The target is a tail assembly chaperone from Xanthomonadaceae.

Target sequence: MNTTAMAKAKRKLRTRDVNLEVRKLVDPDTGEMIGALVPAHQVDQRSLRERKFGTGKLLRATLRQDRNPMFYRKAHVLSGWLADNVEAFTGLSQHDALKKLQELSGIGCEAVEYDLPGIGKLTRTEAESLNFADMDEGRWSELWDGGTGDGGWIGWLRREVFGGLAAESREAVELIIQKPREGA

Starting minibinder: LREELEEIAEDIEAAEQAIRSIKRVLKTASGGHRKGLKELIEVYEQDLKFLKREYRVLKRFIEEEEARQ

A model of the two together, with the target as the first chain:
């Protein structure tokens, strides 16, 4: 490993993201309730301690809400299931099956303009490249089931696909599409 | 704060129930569905791990605040 690669590895260790938790704490000086960011886990506490950030030190940070990765993983579980069990999706990778779901449903698509020499401009609806890590919960809910359970990809699948499923297949996919943190 | 602790406990129970339900179906699932159901269990198990961590942290914070009073 050359010197540049070693420097990059050391920089990555020192710049590893620290997960923080928002908490309400009492300010010891004023007695007021304030919002504070505290290390979320033991590894995050260790990271801050290793960087020697002292009390009162002014820090600049870029904050990003950690999206619950459950949505991302469930979308890929659904897509893999479609590829394995639904004829229209057969043989596709998880990624391509999700893209096909976007295209067939029209949900999660964007208009793309092509400038074709000799013909002019053509606009097509194409699947978006979805970045779940930066996606807010409202956008995710809209894509998944429209926020209400009868829209989004799930609503489309219930209307266009689920009616033709065998009972066992229907039972399996219903578990996959169940919203996180709903009761059994 | 105690209401938040109870909400996390409810979410933990919901995740545990989801895992139990999936495992029940998995016992008799055809080979074509097993991969997806196993992956789904892993999704819930990771969420459960996160929720249990949050529960412990919040519980300790509450106990420390009550001890100061």
């Amino acid at each position: 490993m050359n010197t540049t690669a070693m420097a990059k590895a050391k920089r990555k260790l020192r710049t590893r993201d620290v997960n923080l938790e928002v908490r309400k704490l009492v300010d010891p000086d004023t007695g007021e309730m304030i919002g504070a960011l505290v290390p979320a886990h033991q590894v995050d506490q260790r990271s801050l301690r290793e960087r020697k950030f002292g009390t009162g030190k002014l820090l600049r940070a870029t904050l990003r809400q950690d999206r619950n990765p459950m949505f991302y993983r469930k979308a890929h579980v659904l897509s893999g299931w479609l590829a394995d069990n639904v004829e229209a999706f057969t043989g596709l990778s998880q990624h391509d099956a999700l893209k096909k779901l976007q295209e067939l449903s029209g949900i999660g698509c964007e208009a793309v303009e092509y400038d074709l020499p000799g013909i002019g401009k053509l606009t097509r609806t194409e699947a978006e490249s979805l970045n779940f890590a930066d996606m807010d919960e409202g956008r995710w809910s809209e894509l998944w089931d429209g926020g209400t359970g009868d829209g989004g990809w799930i609503g489309w699948l219930r209307r266009e696909v689920f009616g033709g499923l065998a009972a066992e297949s229907r039972e399996a996919v219903e578990l996959i599409i169940q919203k996180p943190r709903e009761g059994a | 704060l105690r209401e938040e602790l109870e909400e996390i406990a409810e979410d933990i129970e919901a995740a545990e129930q989801a895992i139990r339900s999936i495992k029940r179906v998995l016992k008799t699932a055809s080979g074509g569905h097993r991969k997806g159901l196993k992956e789904l269990i892993e999704v819930y198990e990771q969420d459960l791990k996160f929720l249990k961590r949050e529960y412990r942290v919040l519980k300790r914070f509450i106990e420390e605040e009550e001890a100061r009073q």

Every structure and outcome here is a computer model's prediction, and none is a laboratory measurement.

In round 1, the binder bearing Asp11→Asn + Gln17→Arg is predicted to engage the target about as tightly as the starting design, which remains the reference. Asp11, on the binder's first helix, forms a salt bridge with the target's Arg181. Neutral Asn only grazes that arginine, and the pose shifts. Position 17 makes no steady contact either way, so the bridge looks dispensable.

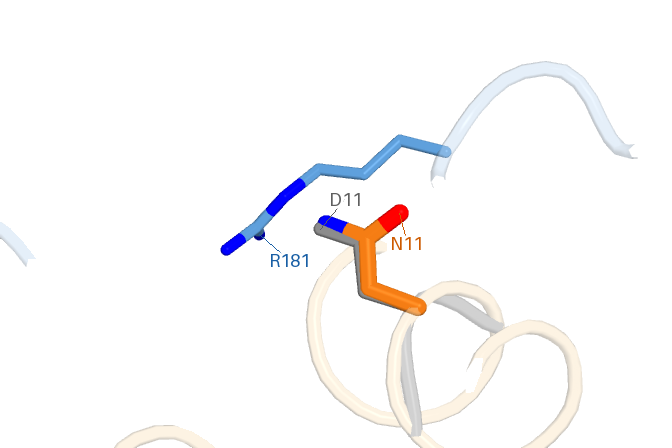
Asp11→Asn near the target's Arg181, with the old binder overlaid on the new pose, the old side chain gray, the new one orange and target residues blue. Here and below, any dashes link polar atoms that lie close in one sampled model; only those that persist from model to model count as bonds in the text.

Round 2's Val43→Glu + Tyr44→Trp is predicted to be very unfavorable for binding. On the binder's second helix, Val43 rests against the target's Met70 and Arg73, while Tyr44 lies against Met70 and hydrogen-bonds to Lys74. The variant has no reliable placement on the target. A charge on a greasy patch or the loss of the tyrosine hydroxyl could be responsible.

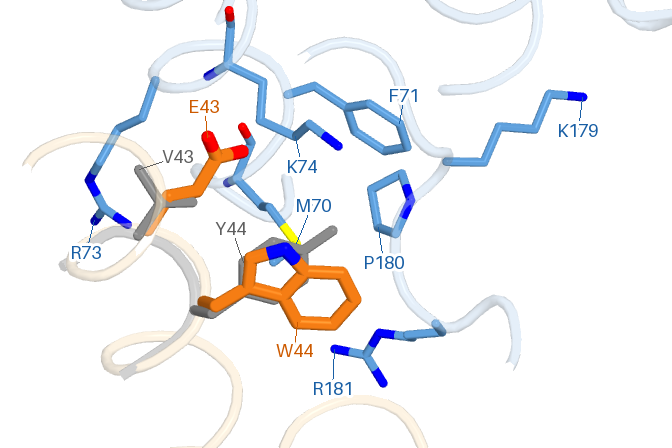
Val43→Glu + Tyr44→Trp overlaid on the reference pose, near the target's Met70, Arg73 and Lys74.

After round 3's Leu40→Glu + Asp47→Trp, the modelled interface is plausibly less stable. Leu40 nestles among the target's Lys74, Leu175 and Ile176, and Asp47 leans on the target's Met70. The model cannot settle on a pose for the variant. Burying a carboxylate in leucine's place is probably costly, though the bulky tryptophan may contribute.

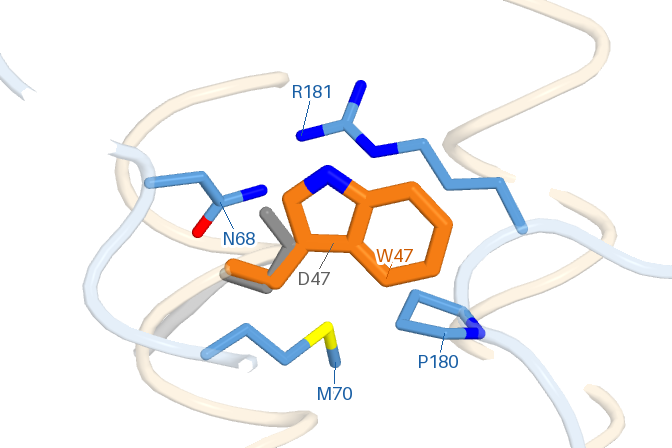
Asp47→Trp overlaid on the reference pose, near the target's Met70 and Arg181.

In round 4's Val43→Lys + Phe61→Trp variant, predicted recognition of the target is much poorer, and no dependable pose emerges. Phe61 only brushes the target's Lys24, so suspicion falls on position 43. Both charges have now fared badly there, each alongside another mutation, which suggests a need for nonpolar contact with the target's Met70.

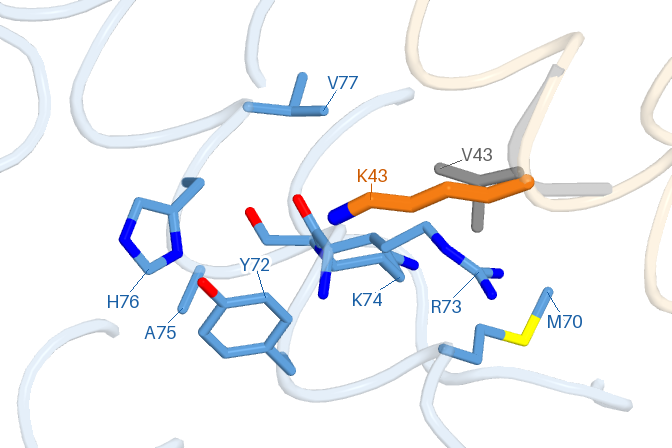
Val43→Lys overlaid on the reference pose, near the target's Met70, Arg73 and Lys74.

The round 5 binder, with Thr28→Asp + Asp47→Glu, is expected to hold the target about as tightly as the reference. Position 28 still skims the target's Glu168, and the longer acid at 47 still leans on Met70. The binder's Glu7 gains a backbone hydrogen bond with the target's Arg181, to no evident benefit. The reference is unchanged.

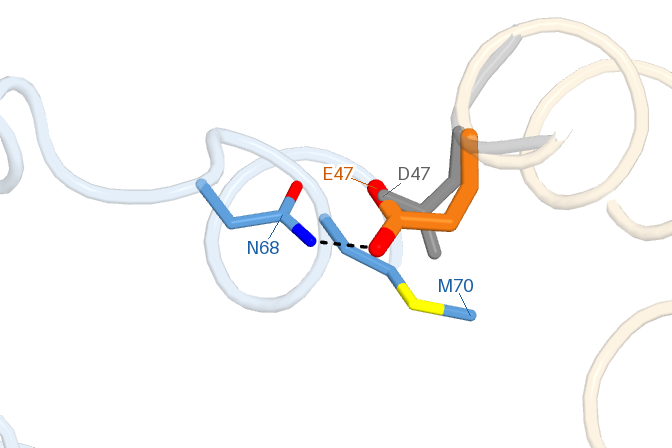
Asp47→Glu near the target's Asn68 and Met70, with the old binder overlaid on the new pose.

Round 6's Leu40→Tyr + Asp47→Ile is strongly unfavorable for predicted binding, and the pose becomes uncertain. Tyrosine may be too large for leucine's niche by the target's Leu175 and Ile176, while isoleucine removes the acid at 47. As in round 3, these positions change together, so their effects cannot be separated.

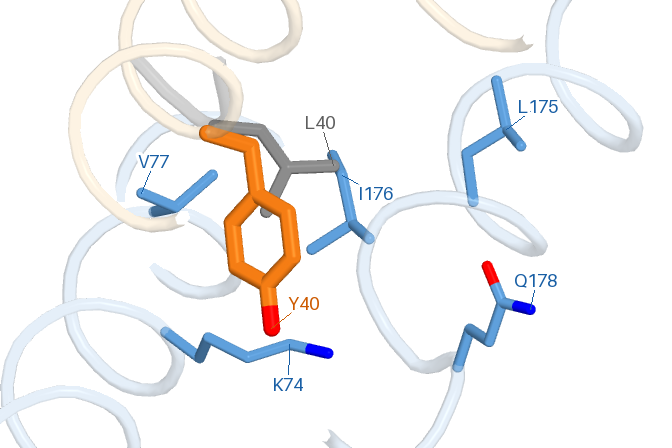
Leu40→Tyr overlaid on the reference pose, near the target's Lys74, Leu175 and Ile176.

With Val43→Tyr + Arg53→Thr in round 7, the computed interface is plausibly less stable, and the binder has no convincing placement. An aromatic ring may crowd valine's spot by the target's Met70 and Arg73. Threonine is also probably too short to keep Arg53's hydrogen bond to the backbone of the target's Ala40.

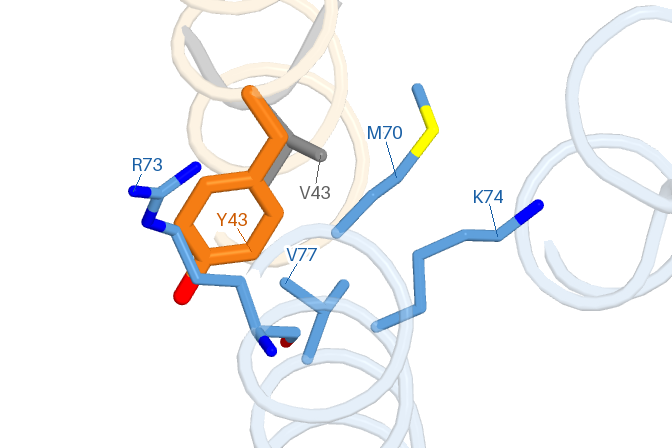
Val43→Tyr overlaid on the reference pose, near the target's Met70 and Arg73.

For round 8's His33→Ala + Glu39→Tyr, modelled recognition is far poorer, with no trustworthy pose. His33, early in the second helix, hydrogen-bonds to the target's Trp81, Asn85 and Ser169 and also sits against Glu168 and Ala172. Alanine can neither make those bonds nor fill that space. Glu39 has only glancing contact with the target's Val77 and Gln94, so losing the histidine is the likelier cause.

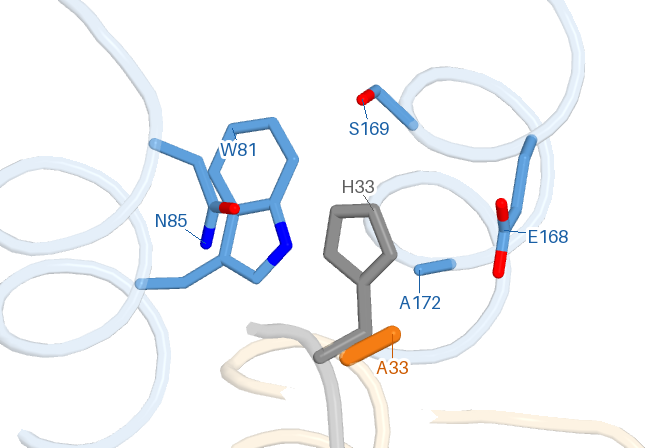
His33→Ala overlaid on the reference pose, near the target's Trp81, Asn85 and Ser169.

In round 9, the binder carrying Gly36→His + Val43→Ile is predicted to engage the target more tightly than the reference. Gly36 hardly reaches the target's Val77, whereas histidine lies against Gly80 and Trp81 and hydrogen-bonds to Asp84. Ile43 keeps valine's contacts with the target's Met70 and Arg73, with slightly more nonpolar bulk. The pose shifts, and the binder's Gln46 stops resting on Arg73. Either mutation may help by filling space, and the pair becomes the new reference.

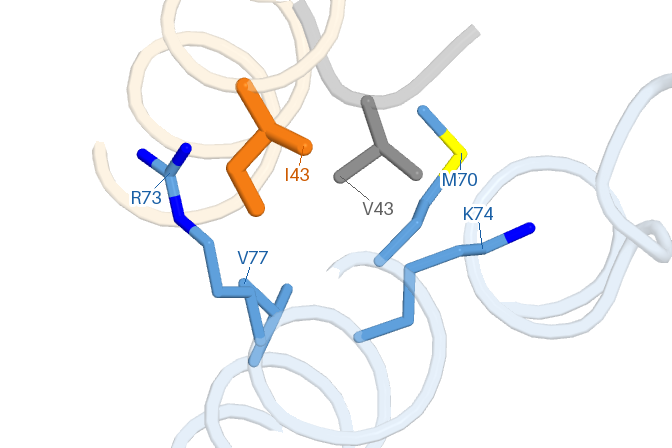
Val43→Ile beside the target's Met70, Arg73, Lys74 and Val77.

Round 10's Glu10→Arg + Glu42→Asp is predicted to be favorable for binding. Position 10 has no steady contact before or after. Glu42 only grazes the target's Arg73, but the shorter Asp forms a salt bridge with it, and the binder's Glu39 now does too. This pairing of charges is a plausible source of the gain, though Arg10 may act indirectly. Both mutations join the reference.

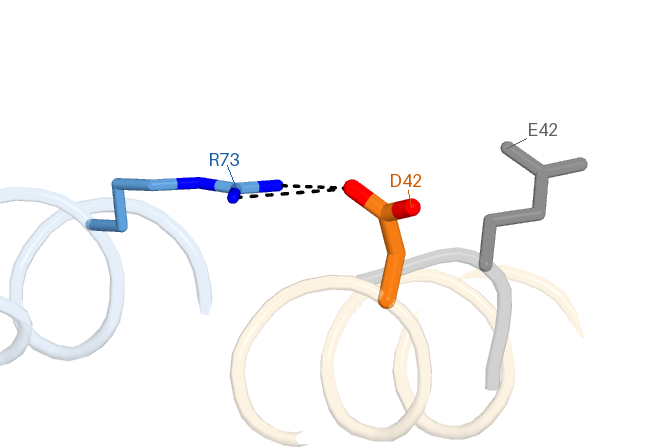
Glu42→Asp beside the target's Arg73.

After Ala9→Gly + Ser21→Thr in round 11, the modelled interface is plausibly more stable. Position 9 has no lasting contact with the target, and Thr21, like serine, only brushes the target's Leu175. The pose shifts and the binder's Leu40 settles back against the target's Lys74, but the mutated residues' own contacts do not explain the gain. This variant becomes the reference.

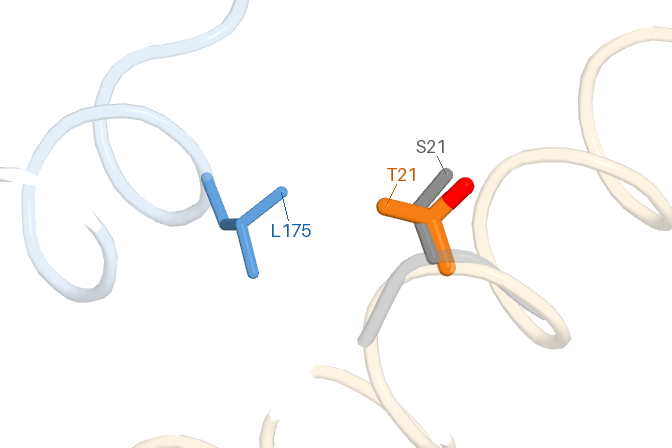
Ser21→Thr near the target's Leu175, with the old binder overlaid on the new pose.

In round 12's Leu37→Phe + Glu39→Gln variant, predicted recognition is poorer. Phenylalanine keeps leucine's contact with the target's Ala172 and also reaches Leu175, but neutral Gln39 gives up the salt bridge to Arg73 and the close fit against Val77. As the pose shifts, the binder's Ile22 and Val25 lose contact with the target's Leu175 and Glu171, respectively, and His33 loses its hydrogen bond to the target's Ser169. The larger ring may push its neighbors away, or the missing charge may matter more.

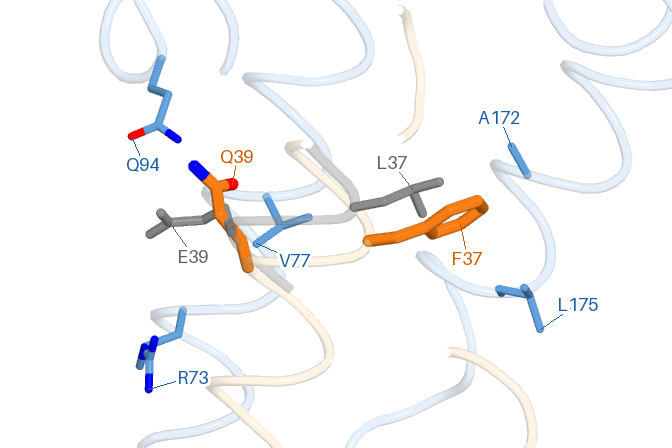
Leu37→Phe + Glu39→Gln near the target's Arg73, Val77, Ala172 and Leu175.

The round 13 binder, with His36→Phe + Arg68→Ala, is expected to engage the target less tightly than the reference. Position 68 makes no steady contact. Phe36 covers the target's Val77, Gly80, Trp81 and Asp84 but cannot hydrogen-bond to Asp84, which suggests that histidine's polarity matters as well as its size. The pose shifts, costing the binder's Gly32 its backbone hydrogen bond to the target's Asn85. The target's Arg181 also trades the binder's Asp47 and Leu51 for Asp11 and Ala14.

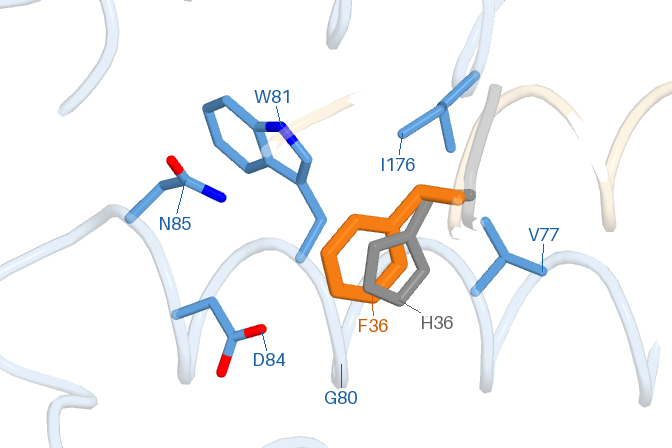
His36→Phe beside the target's Val77, Gly80, Trp81 and Asp84.

Round 14's Gly32→Glu + Glu54→Leu is computed to be very unfavorable for binding. Glu32 keeps the backbone hydrogen bond to the target's Asn85, and position 54 stays clear of the target. Yet the pose shifts: His33 loses the target's Ser169, and Asp47 and Leu51 lose its Arg181. New contacts, including a salt bridge from Asp11 to the target's Arg64, do not compensate. Glycine may suit the start of this helix, but the local contacts leave the size of the loss unexplained.

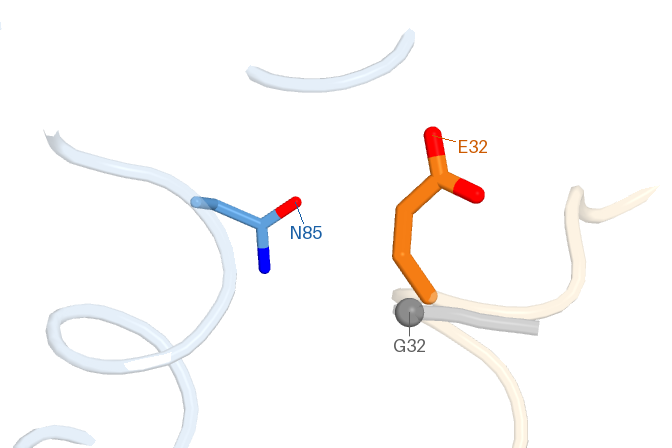
Gly32→Glu beside the target's Asn85.

With Ile22→Val + Asp42→Glu in round 15, the predicted interface is plausibly as stable as before. The smaller Val22 draws back from the target's Leu175, and Glu42 loses the salt bridge with Arg73. Neither contact appears essential, which tempers the salt-bridge explanation for round 10. The reference keeps Ile22 and Asp42.

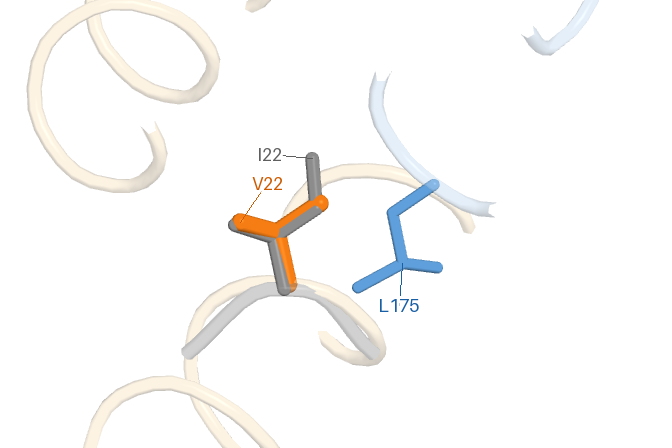
Ile22→Val beside the target's Leu175.

In round 16's Asp42→Glu + Ile43→Val variant, modelled recognition is poorer. Glu42 makes no steady contact, and Val43 keeps the target's Met70 and Arg73 but falls short of Lys74, which isoleucine reaches in the reference. The binder's Ile22 also slips off the target's Leu175. Since Glu42 was tolerated in round 15, the smaller side chain at 43 is the likelier cause, although it is not tested alone.

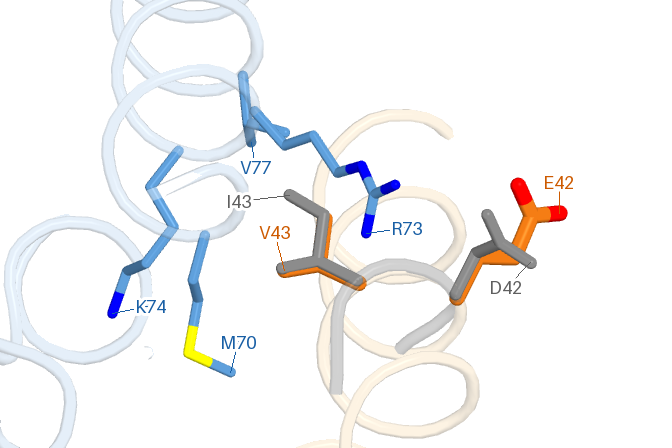
Asp42→Glu + Ile43→Val near the target's Met70, Arg73 and Lys74.

In round 17, the binder bearing Leu51→Pro + Leu58→Val is predicted to hold the target less tightly than the reference. Proline keeps little of leucine's contact with the target's Arg181 and may distort the second helix, while Tyr44 loses its hydrogen bond to the target's Lys74. Val58 newly touches the target's Lys24, and the binder's Glu4, Phe50 and Phe61 gain contacts with the target's Lys24, Val22 and Val26, respectively, without offsetting the loss.

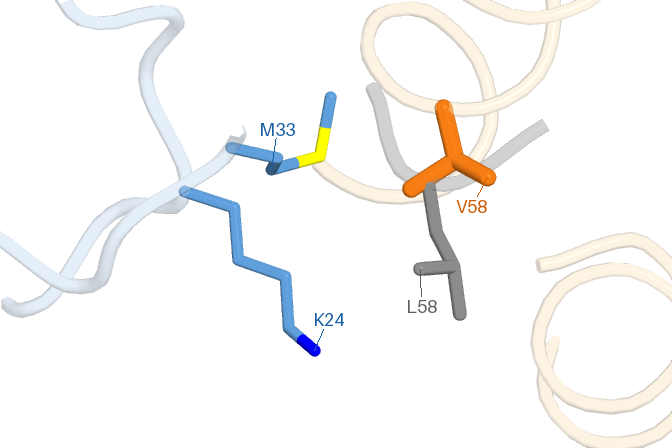
Leu58→Val near the target's Lys24 and Met33.

The best design overall comes from round 11 and carries Ala9→Gly + Glu10→Arg + Ser21→Thr + Gly36→His + Glu42→Asp + Val43→Ile. It is predicted to bind far better than the starting design, with a confidently modelled interface.

Final sequence: LREELEEIGRDIEAAEQAIRTIKRVLKTASGGHRKHLKELIDIYEQDLKFLKREYRVLKRFIEEEEARQ

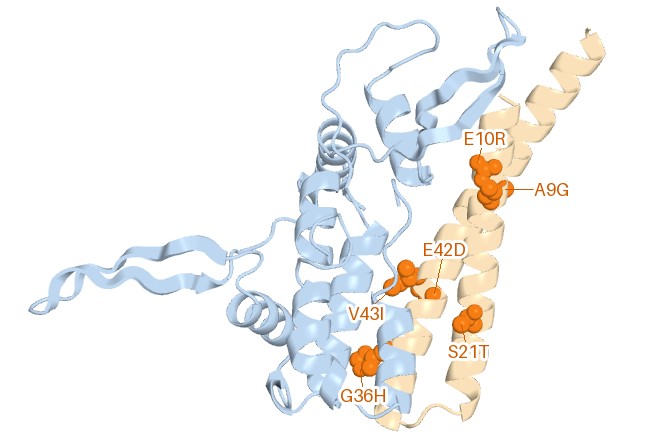
The whole final complex, with the target pale blue, the binder pale orange and the side chains that differ from the start as orange spheres.

The predictions favor a binder whose second helix carries most of the interface. At one end, they favor glycine at 32 and hydrogen-bonding rings at 33 and 36: His33 against the target's Trp81 and Ser169, and His36 reaching its Asp84. In the middle, they favor medium-sized aliphatic side chains, with Leu37 on the target's Ala172, Leu40 by its Leu175 and Ile176, and Ile43 on its Met70, Arg73 and Lys74. The binder's Tyr44 adds a hydrogen bond to that lysine.

Around this core, acids at 39, 42 and 47 complement the target's Arg73 and Arg181, though the bridge from 42 seems optional. The binder's Ile22 and Val25 cover the target's Leu175 from the first helix, and its Leu51 rests on Arg181.

Because mutations always came in pairs, the warnings are inferences. The predictions disfavor charged or aromatic residues at 40 and 43, loss of either histidine, an acid at 32 and proline within the second helix. Extra contacts alone are a poor guide, as several variants that gain them while loosening the core are predicted to bind less well.